# Designing a nanobody against Gin

A tryptophan, set on a helix among methionine, isoleucine and tyrosine side chains, was the landmark of this site on Gin, the sigma-G inhibitor from Thermoanaerobacteraceae. The binder was a 119-residue nanobody. All structures and binding effects described here were computed, and none was measured.

Target sequence: MVLHMESIATKRKCFICEQQSEDGIEVLGKFLCTNCQQKLINLSPFDEGYDFYRQKMIDIWEGYMRDIKYENRI

Starting nanobody: QVKLEESGGGLVQAGRSLRLSCAASEHISSFPLIGWFRQAPGKERESVAVIFGGGGVLSYADSVKGRFTISRDNAKKTLYLQMNSLKPEDTAVYYCAALVLSPSSSVSWGQGTQVTVSS

Backbone model:
Amino acid sequence: MVLHMESIATKRKCFICEQQSEDGIEVLGKFLCTNCQQKLINLSPFDEGYDFYRQKMIDIWEGYMRDIKYENRI
Amino acid sequence: QVKLEESGGGLVQAGRSLRLSCAASEHISSFPLIGWFRQAPGKERESVAVIFGGGGVLSYADSVKGRFTISRDNAKKTLYLQMNSLKPEDTAVYYCAALVLSPSSSVSWGQGTQVTVSS
């Protein structure tokens, strides 16, 4: 059997869509899949699901602000 | 590298208005998130108003709702904060900050502009 030459990529759960993906970036300590990254960049108030994305971004932004507090204490 | 520069701060009497500007090195619409933050002496930095760069308002702090309005002029690469009915409690250093994506995310912060509201 011919094996893949690359190491097995770790799937991470996207903080927006909650789907497992190998493709994405870390944003404010959370994983953001490539699909949701593109949706976020192009997001407008007329898009279906706008309020869902809005709430998700509020959640991680508030977490980021708390992390800044810890960094300042150190 | 994204650069942000705040301006428009100063000393103002309570009840008056002030408009802050944040000049960015990129169009505002290119930032997934951008907004205004403030830190008063001896207090923690807090979010004031945040928008999606290409969309609508994400949030306002409860203490500023109805008094402050965030807006943008994408052509001028400028974010604004209109601050009406100012109170002494609004005294702080105001910061502009933007979430920058790719290849890894970071938050770009301006140097801040002082707003002092006298009673």

Residues are numbered sequentially along each chain, without an antibody numbering scheme. Every substitution was made in the nanobody, and each round was compared with the best design so far, called the template.

In the starting model, the nanobody's Leu33, Phe37 and Val107 met that tryptophan, Gin's Trp61. CDR2 lay around Gin's Tyr50 and Arg54, while CDR3 reached the strand carrying Ile25 and Val27.

## Round 1: S102T

S102T, in CDR3, was predicted to be harmless, and the template stayed as it was. Ser102 had no consistent contact with Gin, and threonine only grazed the target's Ile25 and Glu26. The added methyl group probably sat too far out to matter.

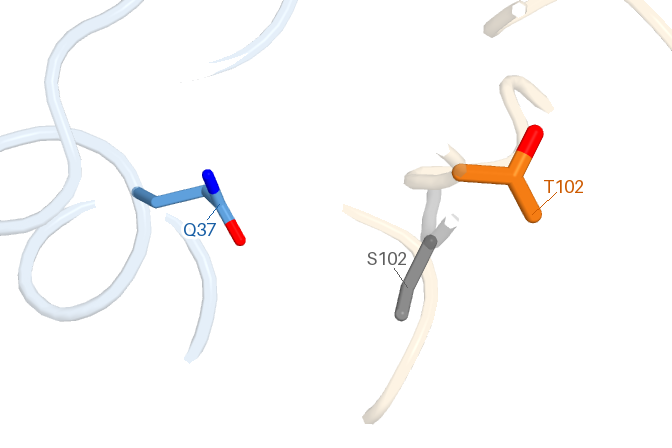
S102T near Gin's Gln37, with the old side chain gray, the new one orange and target residues blue, as in all the close-ups. In every panel, a dashed line is a polar contact in that particular model; the discussion ignores those that don't recur across predictions.

## Round 2: P32F, L58F and S105N

Computed binding went down with P32F, L58F and S105N, which were dropped. Pro32 in CDR1 had rested on Gin's Leu40, Leu58 in CDR2 on Arg54 and Ile58, and Ser105 in CDR3 had hydrogen-bonded to the Glu26 backbone. The variant could not be placed reliably, and no single substitution could be blamed.

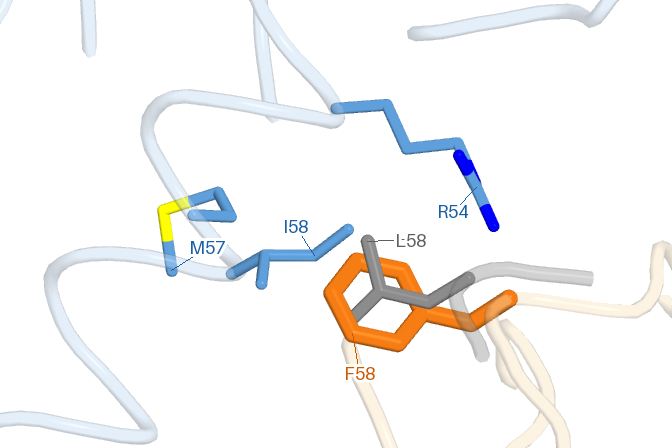
L58F with Gin's Arg54, Met57 and Ile58.

## Round 3: L58A

L58A left predicted affinity about level and was not kept. Alanine gave up leucine's packing and backbone hydrogen bond, merely brushing Gin's Arg54. The nanobody's Phe52 left the target's Leu40, Leu43 and Tyr50 for Ile58, while CDR3 gained contacts with Gln37 and Leu28. These rearrangements may have offset the loss.

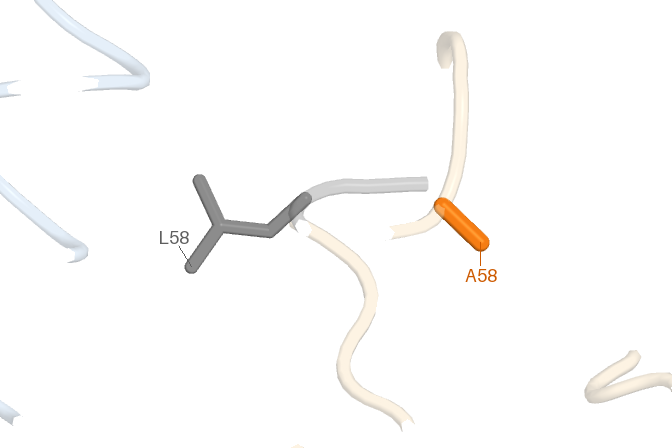
L58A, with the old binder laid onto the new pose and no target residue close enough to draw.

## Round 4: F52W, G54H and L99F

F52W, G54H and L99F together were expected to hurt and were discarded. Phe52 in CDR2 had nestled among Gin's Leu40, Leu43, Tyr50, Arg54 and Met57, with Gly54 just reaching Leu43. Leu99 in CDR3 had covered the target's Val27 and Leu28. No dependable pose emerged, possibly because larger rings crowded occupied space.

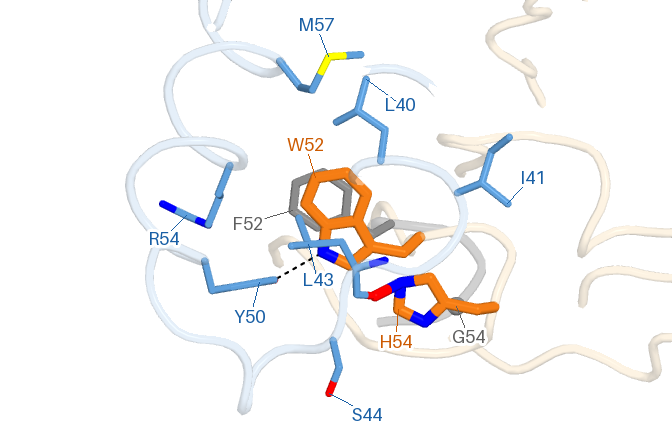
F52W and G54H amid Gin's Leu40, Leu43, Tyr50, Arg54 and Met57.

## Round 5: G55Y, G56A and V57I

The CDR2 set G55Y, G56A and V57I came out behind in the prediction and was rejected. Gly55 had skimmed Gin's Pro45 and Tyr50, while Gly56 and Val57 made backbone hydrogen bonds to Tyr50 and Arg54, respectively. The new pose was uncertain. Glycine allows unusual backbone angles, which this loop may have needed.

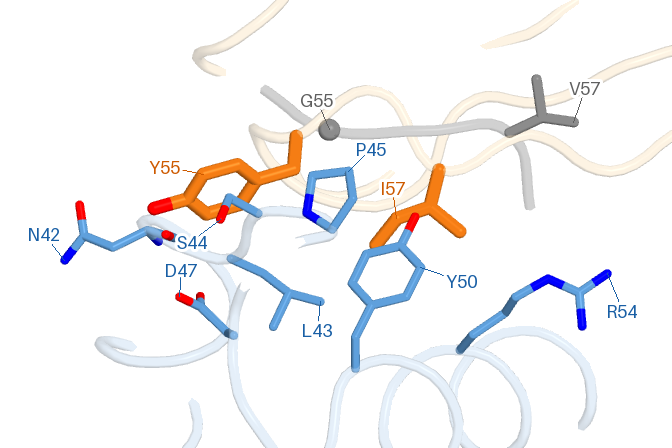
V57I and G55Y near Gin's Pro45, Tyr50 and Arg54, with the variant laid onto the earlier pose.

## Round 6: L33F, G56S and V107T

Predicted affinity decreased with L33F, G56S and V107T, so the template stood. Leu33 in CDR1 had pressed against Gin's Met57 and Trp61, and Val107 in CDR3 against Trp61 and Tyr64. The variant had no clear placement. Added bulk or a hydroxyl beside the tryptophan could explain this, as could losing the nanobody's Gly56.

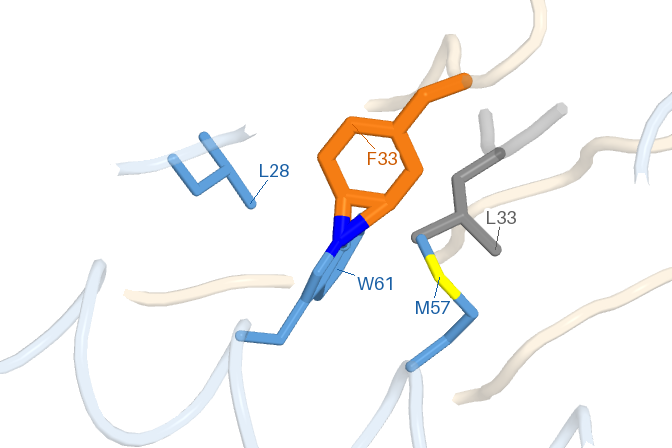
L33F with Gin's Leu28, Met57 and Trp61.

## Round 7: V50Q

V50Q, in CDR2, made little difference to computed binding and was not adopted. Glutamine, like valine, only brushed Gin's Trp61, and its amide apparently found no partner. Elsewhere, the nanobody's Phe52 lost contact with the target's Leu40.

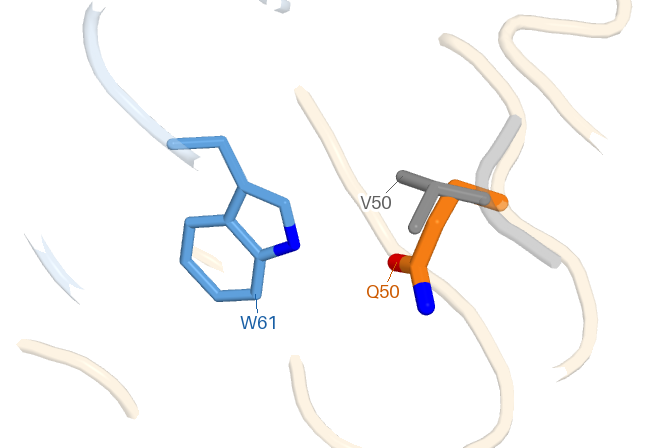
V50Q beside Gin's Trp61.

## Round 8: G55M, G56F and S105K

G55M, G56F and S105K were predicted to be harmful as a group and were left out. They put large side chains on the glycine stretch beside Gin's Tyr50 and removed the serine that bonded to the Glu26 backbone. Without a trustworthy pose, these possible costs could not be separated.

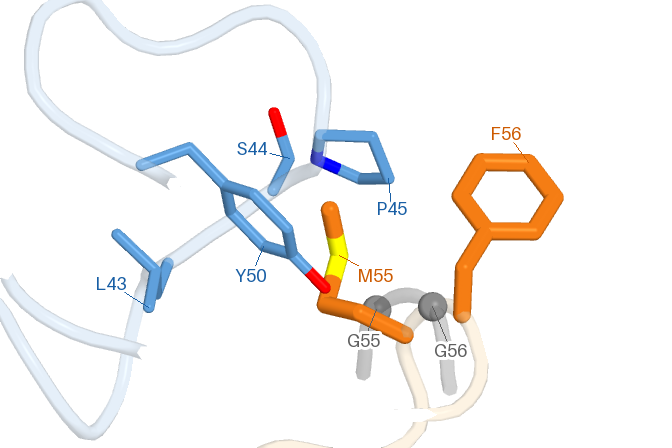
G55M and G56F near Gin's Leu43, Ser44, Pro45 and Tyr50, with the variant laid onto the earlier pose.

## Round 9: L33V, G54L and S105W

With L33V, G54L and S105W, computed binding fell, and the template remained. Valine shortened a side chain that had reached Gin's Met57 and Trp61, leucine added bulk near Leu43, and tryptophan replaced a small residue against Val27. The model settled on no convincing arrangement, leaving the cause open.

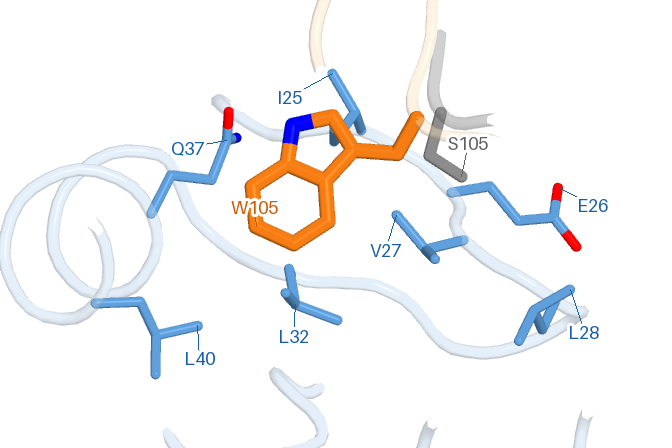
S105W among Gin's Ile25, Glu26, Val27, Leu28 and Gln37.

## Round 10: V107I

V107I alone was expected to hurt and was rejected. Valine had sat against Gin's Trp61 and Tyr64, whereas the isoleucine variant lacked a reliable pose. Isoleucine is also hydrophobic and only one carbon larger, so the result suggested a close fit against these rings.

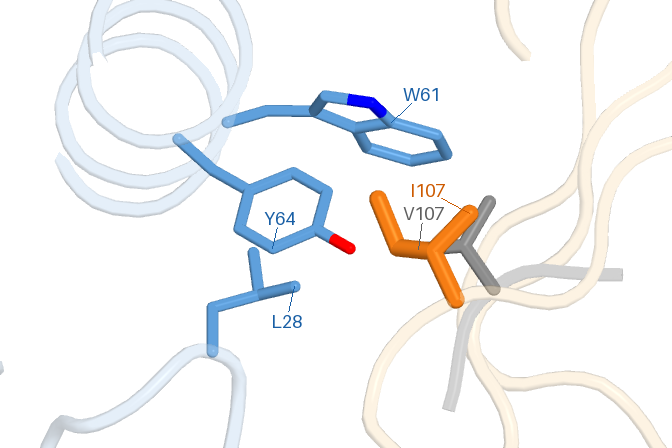
V107I with Gin's Leu28, Trp61 and Tyr64.

## Round 11: L101H

Predicted affinity dropped with L101H, in CDR3, and leucine was retained. It had lain on Gin's Ile25, Val27, Gln37 and Ile41, a mostly nonpolar patch. The histidine variant's placement was doubtful, plausibly because burying a polar ring there would cost it hydrogen bonds to water.

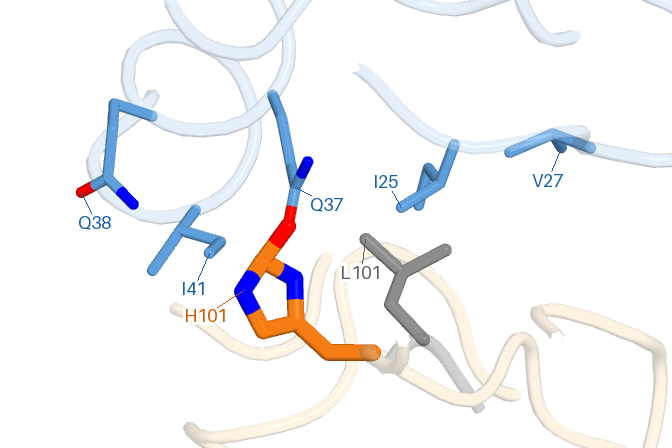
L101H with Gin's Ile25, Val27, Gln37, Gln38 and Ile41.

## Round 12: L58T, L101R and V107S

L58T, L101R and V107S trailed the template in the prediction and were set aside. Each put a polar or charged group where a hydrophobic one had met Gin, at Ile58, Ile25 and Trp61, respectively. No credible pose resulted. Lost hydrophobic packing was a likely cause, though the shares were unknown.

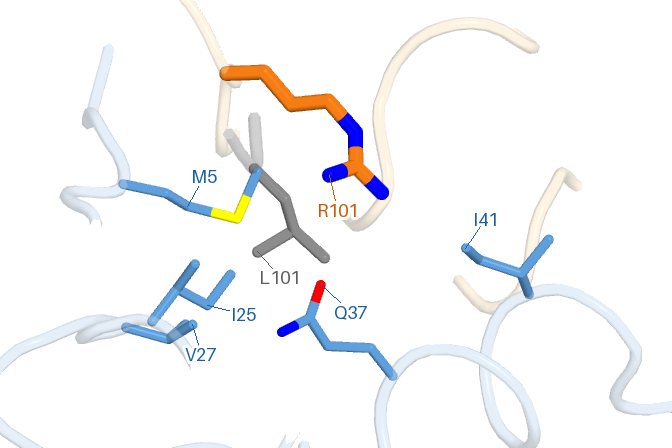
L101R near Gin's Met5, Ile25, Val27, Gln37 and Ile41.

## Round 13: G55V

G55V was predicted to be harmful and was not carried forward. Gly55 had made only glancing contact with Gin's Pro45 and Tyr50, yet valine left the complex without a well-defined pose. Lost contacts hardly explained this. As with tyrosine and methionine here earlier, a side chain may have crowded or strained the turn.

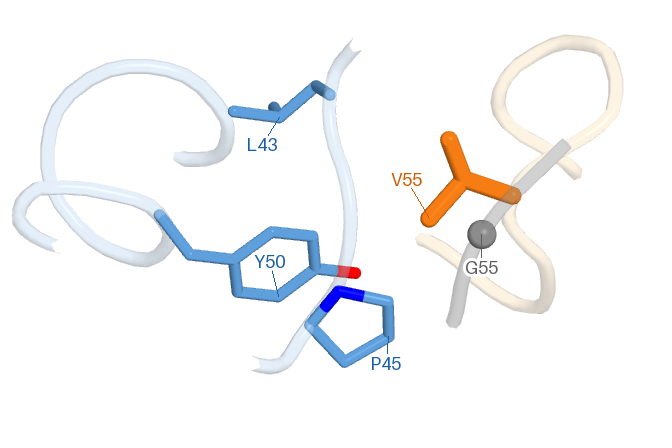
G55V beside Gin's Leu43, Pro45 and Tyr50.

## Round 14: V50Y, L101F and S105Y

V50Y, L101F and S105Y came out ahead in the prediction and formed the new template. Where valine had hardly reached Gin's Trp61, the nanobody's Tyr50 lay against Ile58, Trp61 and Glu62 and hydrogen-bonded to Glu62. Framework residue Ser47 also bonded to that glutamate, and the nanobody's Trp109 gained contact with Gin's Met65.

In CDR3, Phe101 kept only the target's Ile25 among leucine's partners. Tyr105 packed against Ile25 and Val27, trading serine's bond to the Glu26 backbone for one to Gln37. The nanobody's Pro32 left Gin's Leu40. The gain belonged to the set, since no substitution was tested alone.

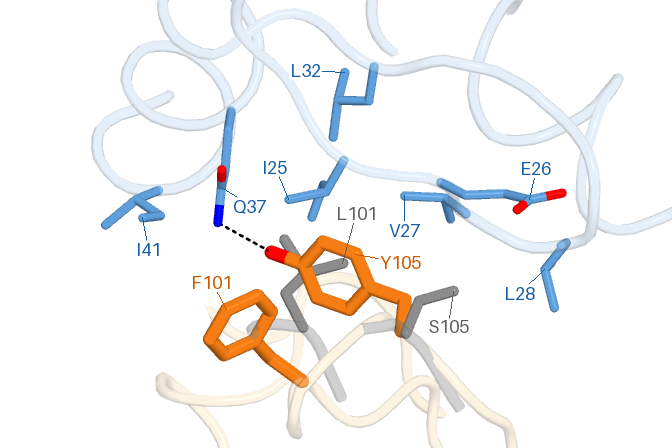
L101F and S105Y with Gin's Ile25, Glu26, Val27, Gln37 and Ile41.

## Round 15: Y50R

Computed binding went down sharply with Y50R, so tyrosine stayed. Arginine only grazed Gin's Ile58 and Trp61 and formed no salt bridge with Glu62, despite its opposite charge. The hydrogen bonds to Glu62 from the nanobody's Tyr50 and Ser47 both disappeared. A flexible, charged chain seemed a poor substitute for a flat ring with a well-placed hydroxyl.

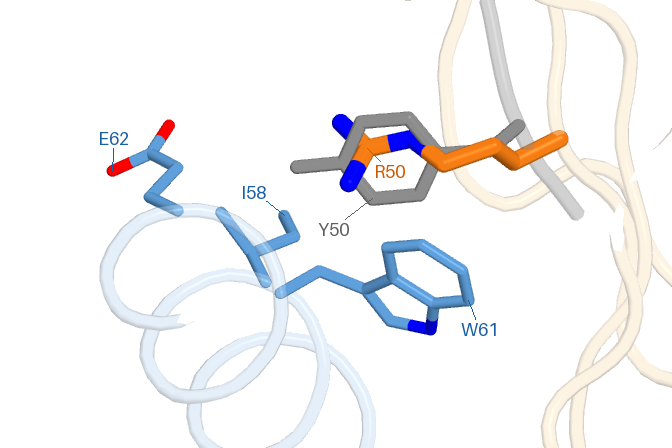
Y50R with Gin's Ile58, Trp61 and Glu62.

## Round 16: G56W, L58W and V107K

G56W, L58W and V107K lowered predicted affinity and were discarded. The pose shifted, and the nanobody's Trp56 reached Gin's Ser44, Pro45 and Phe46, a loop glycine had only skimmed. Trp58 kept the backbone bond to the target's Arg54 but lost the packing, while Lys107 left Trp61 and Tyr64 and barely reached Glu71.

The framework also lost contacts with Gin's Trp61, Glu62 and Met65. Gains at the target's loop and Ile41 apparently could not repay the losses along this helix.

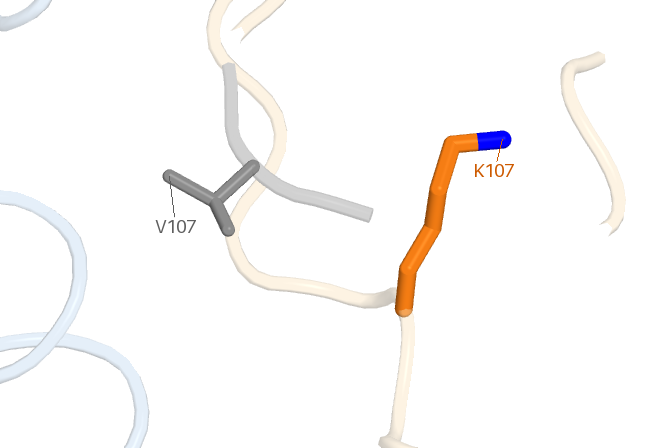
V107K, with the old binder laid onto the new pose and no target residue near enough to draw.

## Round 17: Y50W

Y50W was expected to hurt badly and was rejected. Tyrosine had fitted against Gin's Ile58, Trp61 and Glu62, but the tryptophan variant yielded no reliable pose. Being aromatic was evidently not enough: the indole is wider and lacks the hydroxyl that suited Glu62.

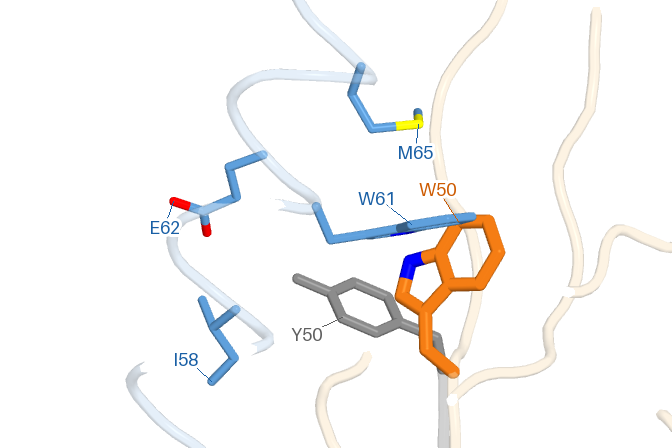
Y50W among Gin's Ile58, Trp61, Glu62 and Met65.

## Round 18: L58I

Predicted affinity increased greatly with L58I, which entered the template. By this stage leucine had packed only against Gin's Arg54. Isoleucine kept that contact and the backbone hydrogen bond, and added the target's Met57 and Ile58. The nanobody's Phe52 gained Gin's Tyr53, and Ser106 both touched Leu28 and bonded to its backbone.

The two side chains are isomers, so shape was the likely cause. Branching nearer the backbone may have seated the nonpolar group better on the helix. Threonine branches similarly, but it is polar and had been tried only alongside other substitutions.

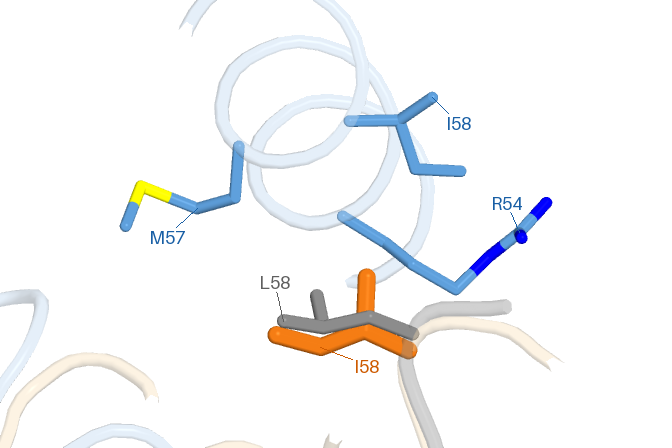
L58I against Gin's Arg54, Met57 and Ile58.

## Round 19: S106R

S106R, in CDR3, came out behind in the prediction, and serine was kept. Arginine made no lasting contact with Gin, forfeiting the packing and backbone hydrogen bond at Leu28. The nanobody's Tyr105 regained the target's Val27, but Trp109 lost Trp61. A short side chain probably suited this close approach to the backbone.

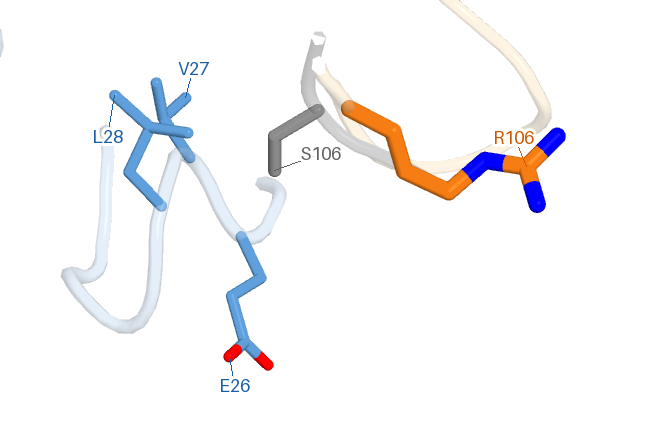
S106R near Gin's Glu26, Val27 and Leu28.

## The final design

The best design was the round 18 template, carrying V50Y, L58I, L101F and S105Y. It came out far ahead of the start in the prediction, with a confidently modelled interface.

Final nanobody: QVKLEESGGGLVQAGRSLRLSCAASEHISSFPLIGWFRQAPGKERESVAYIFGGGGVISYADSVKGRFTISRDNAKKTLYLQMNSLKPEDTAVYYCAALVFSPSYSVSWGQGTQVTVSS

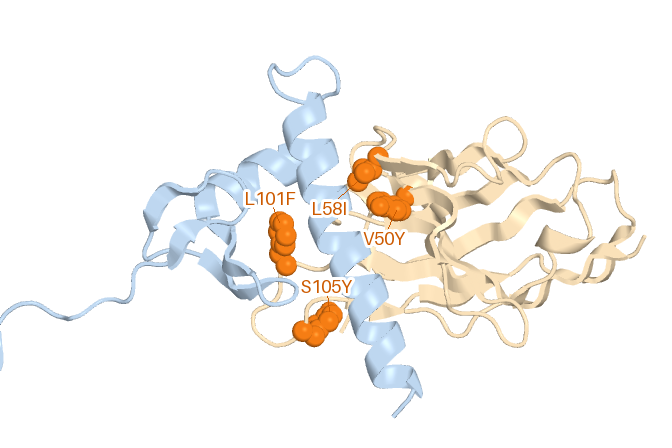
The final complex, with Gin pale blue, the nanobody pale orange and side chains that differ from the start as orange spheres.

## What Gin wants from a binder

The predictions favored hydrophobic cover around Gin's Trp61, Tyr64 and Met65, supplied by the nanobody's Leu33, Phe37, Val107 and Trp109. At binder position 50 they favored tyrosine, which touched Trp61 and joined Ser47 in bonding to Gin's Glu62. Isoleucine was preferred at binder position 58, against the target's Arg54, Met57 and Ile58, with Phe52 filling the neighboring patch around Gin's Tyr50 and Tyr53.

In CDR3, the models favored nonpolar side chains facing Gin's Ile25, Val27, Leu28 and Ile41, provided by Leu99 and Phe101, and a small hydrogen-bonding serine at 106. Tyr105 had no clear contact in the final model, so its contribution remained uncertain.

The predictions argued against arginine or tryptophan at binder position 50, valine at 55, histidine at 101, arginine at 106 and even isoleucine at 107. Every variant that replaced a glycine at binder positions 54 to 56 also fell behind, although most carried other substitutions too.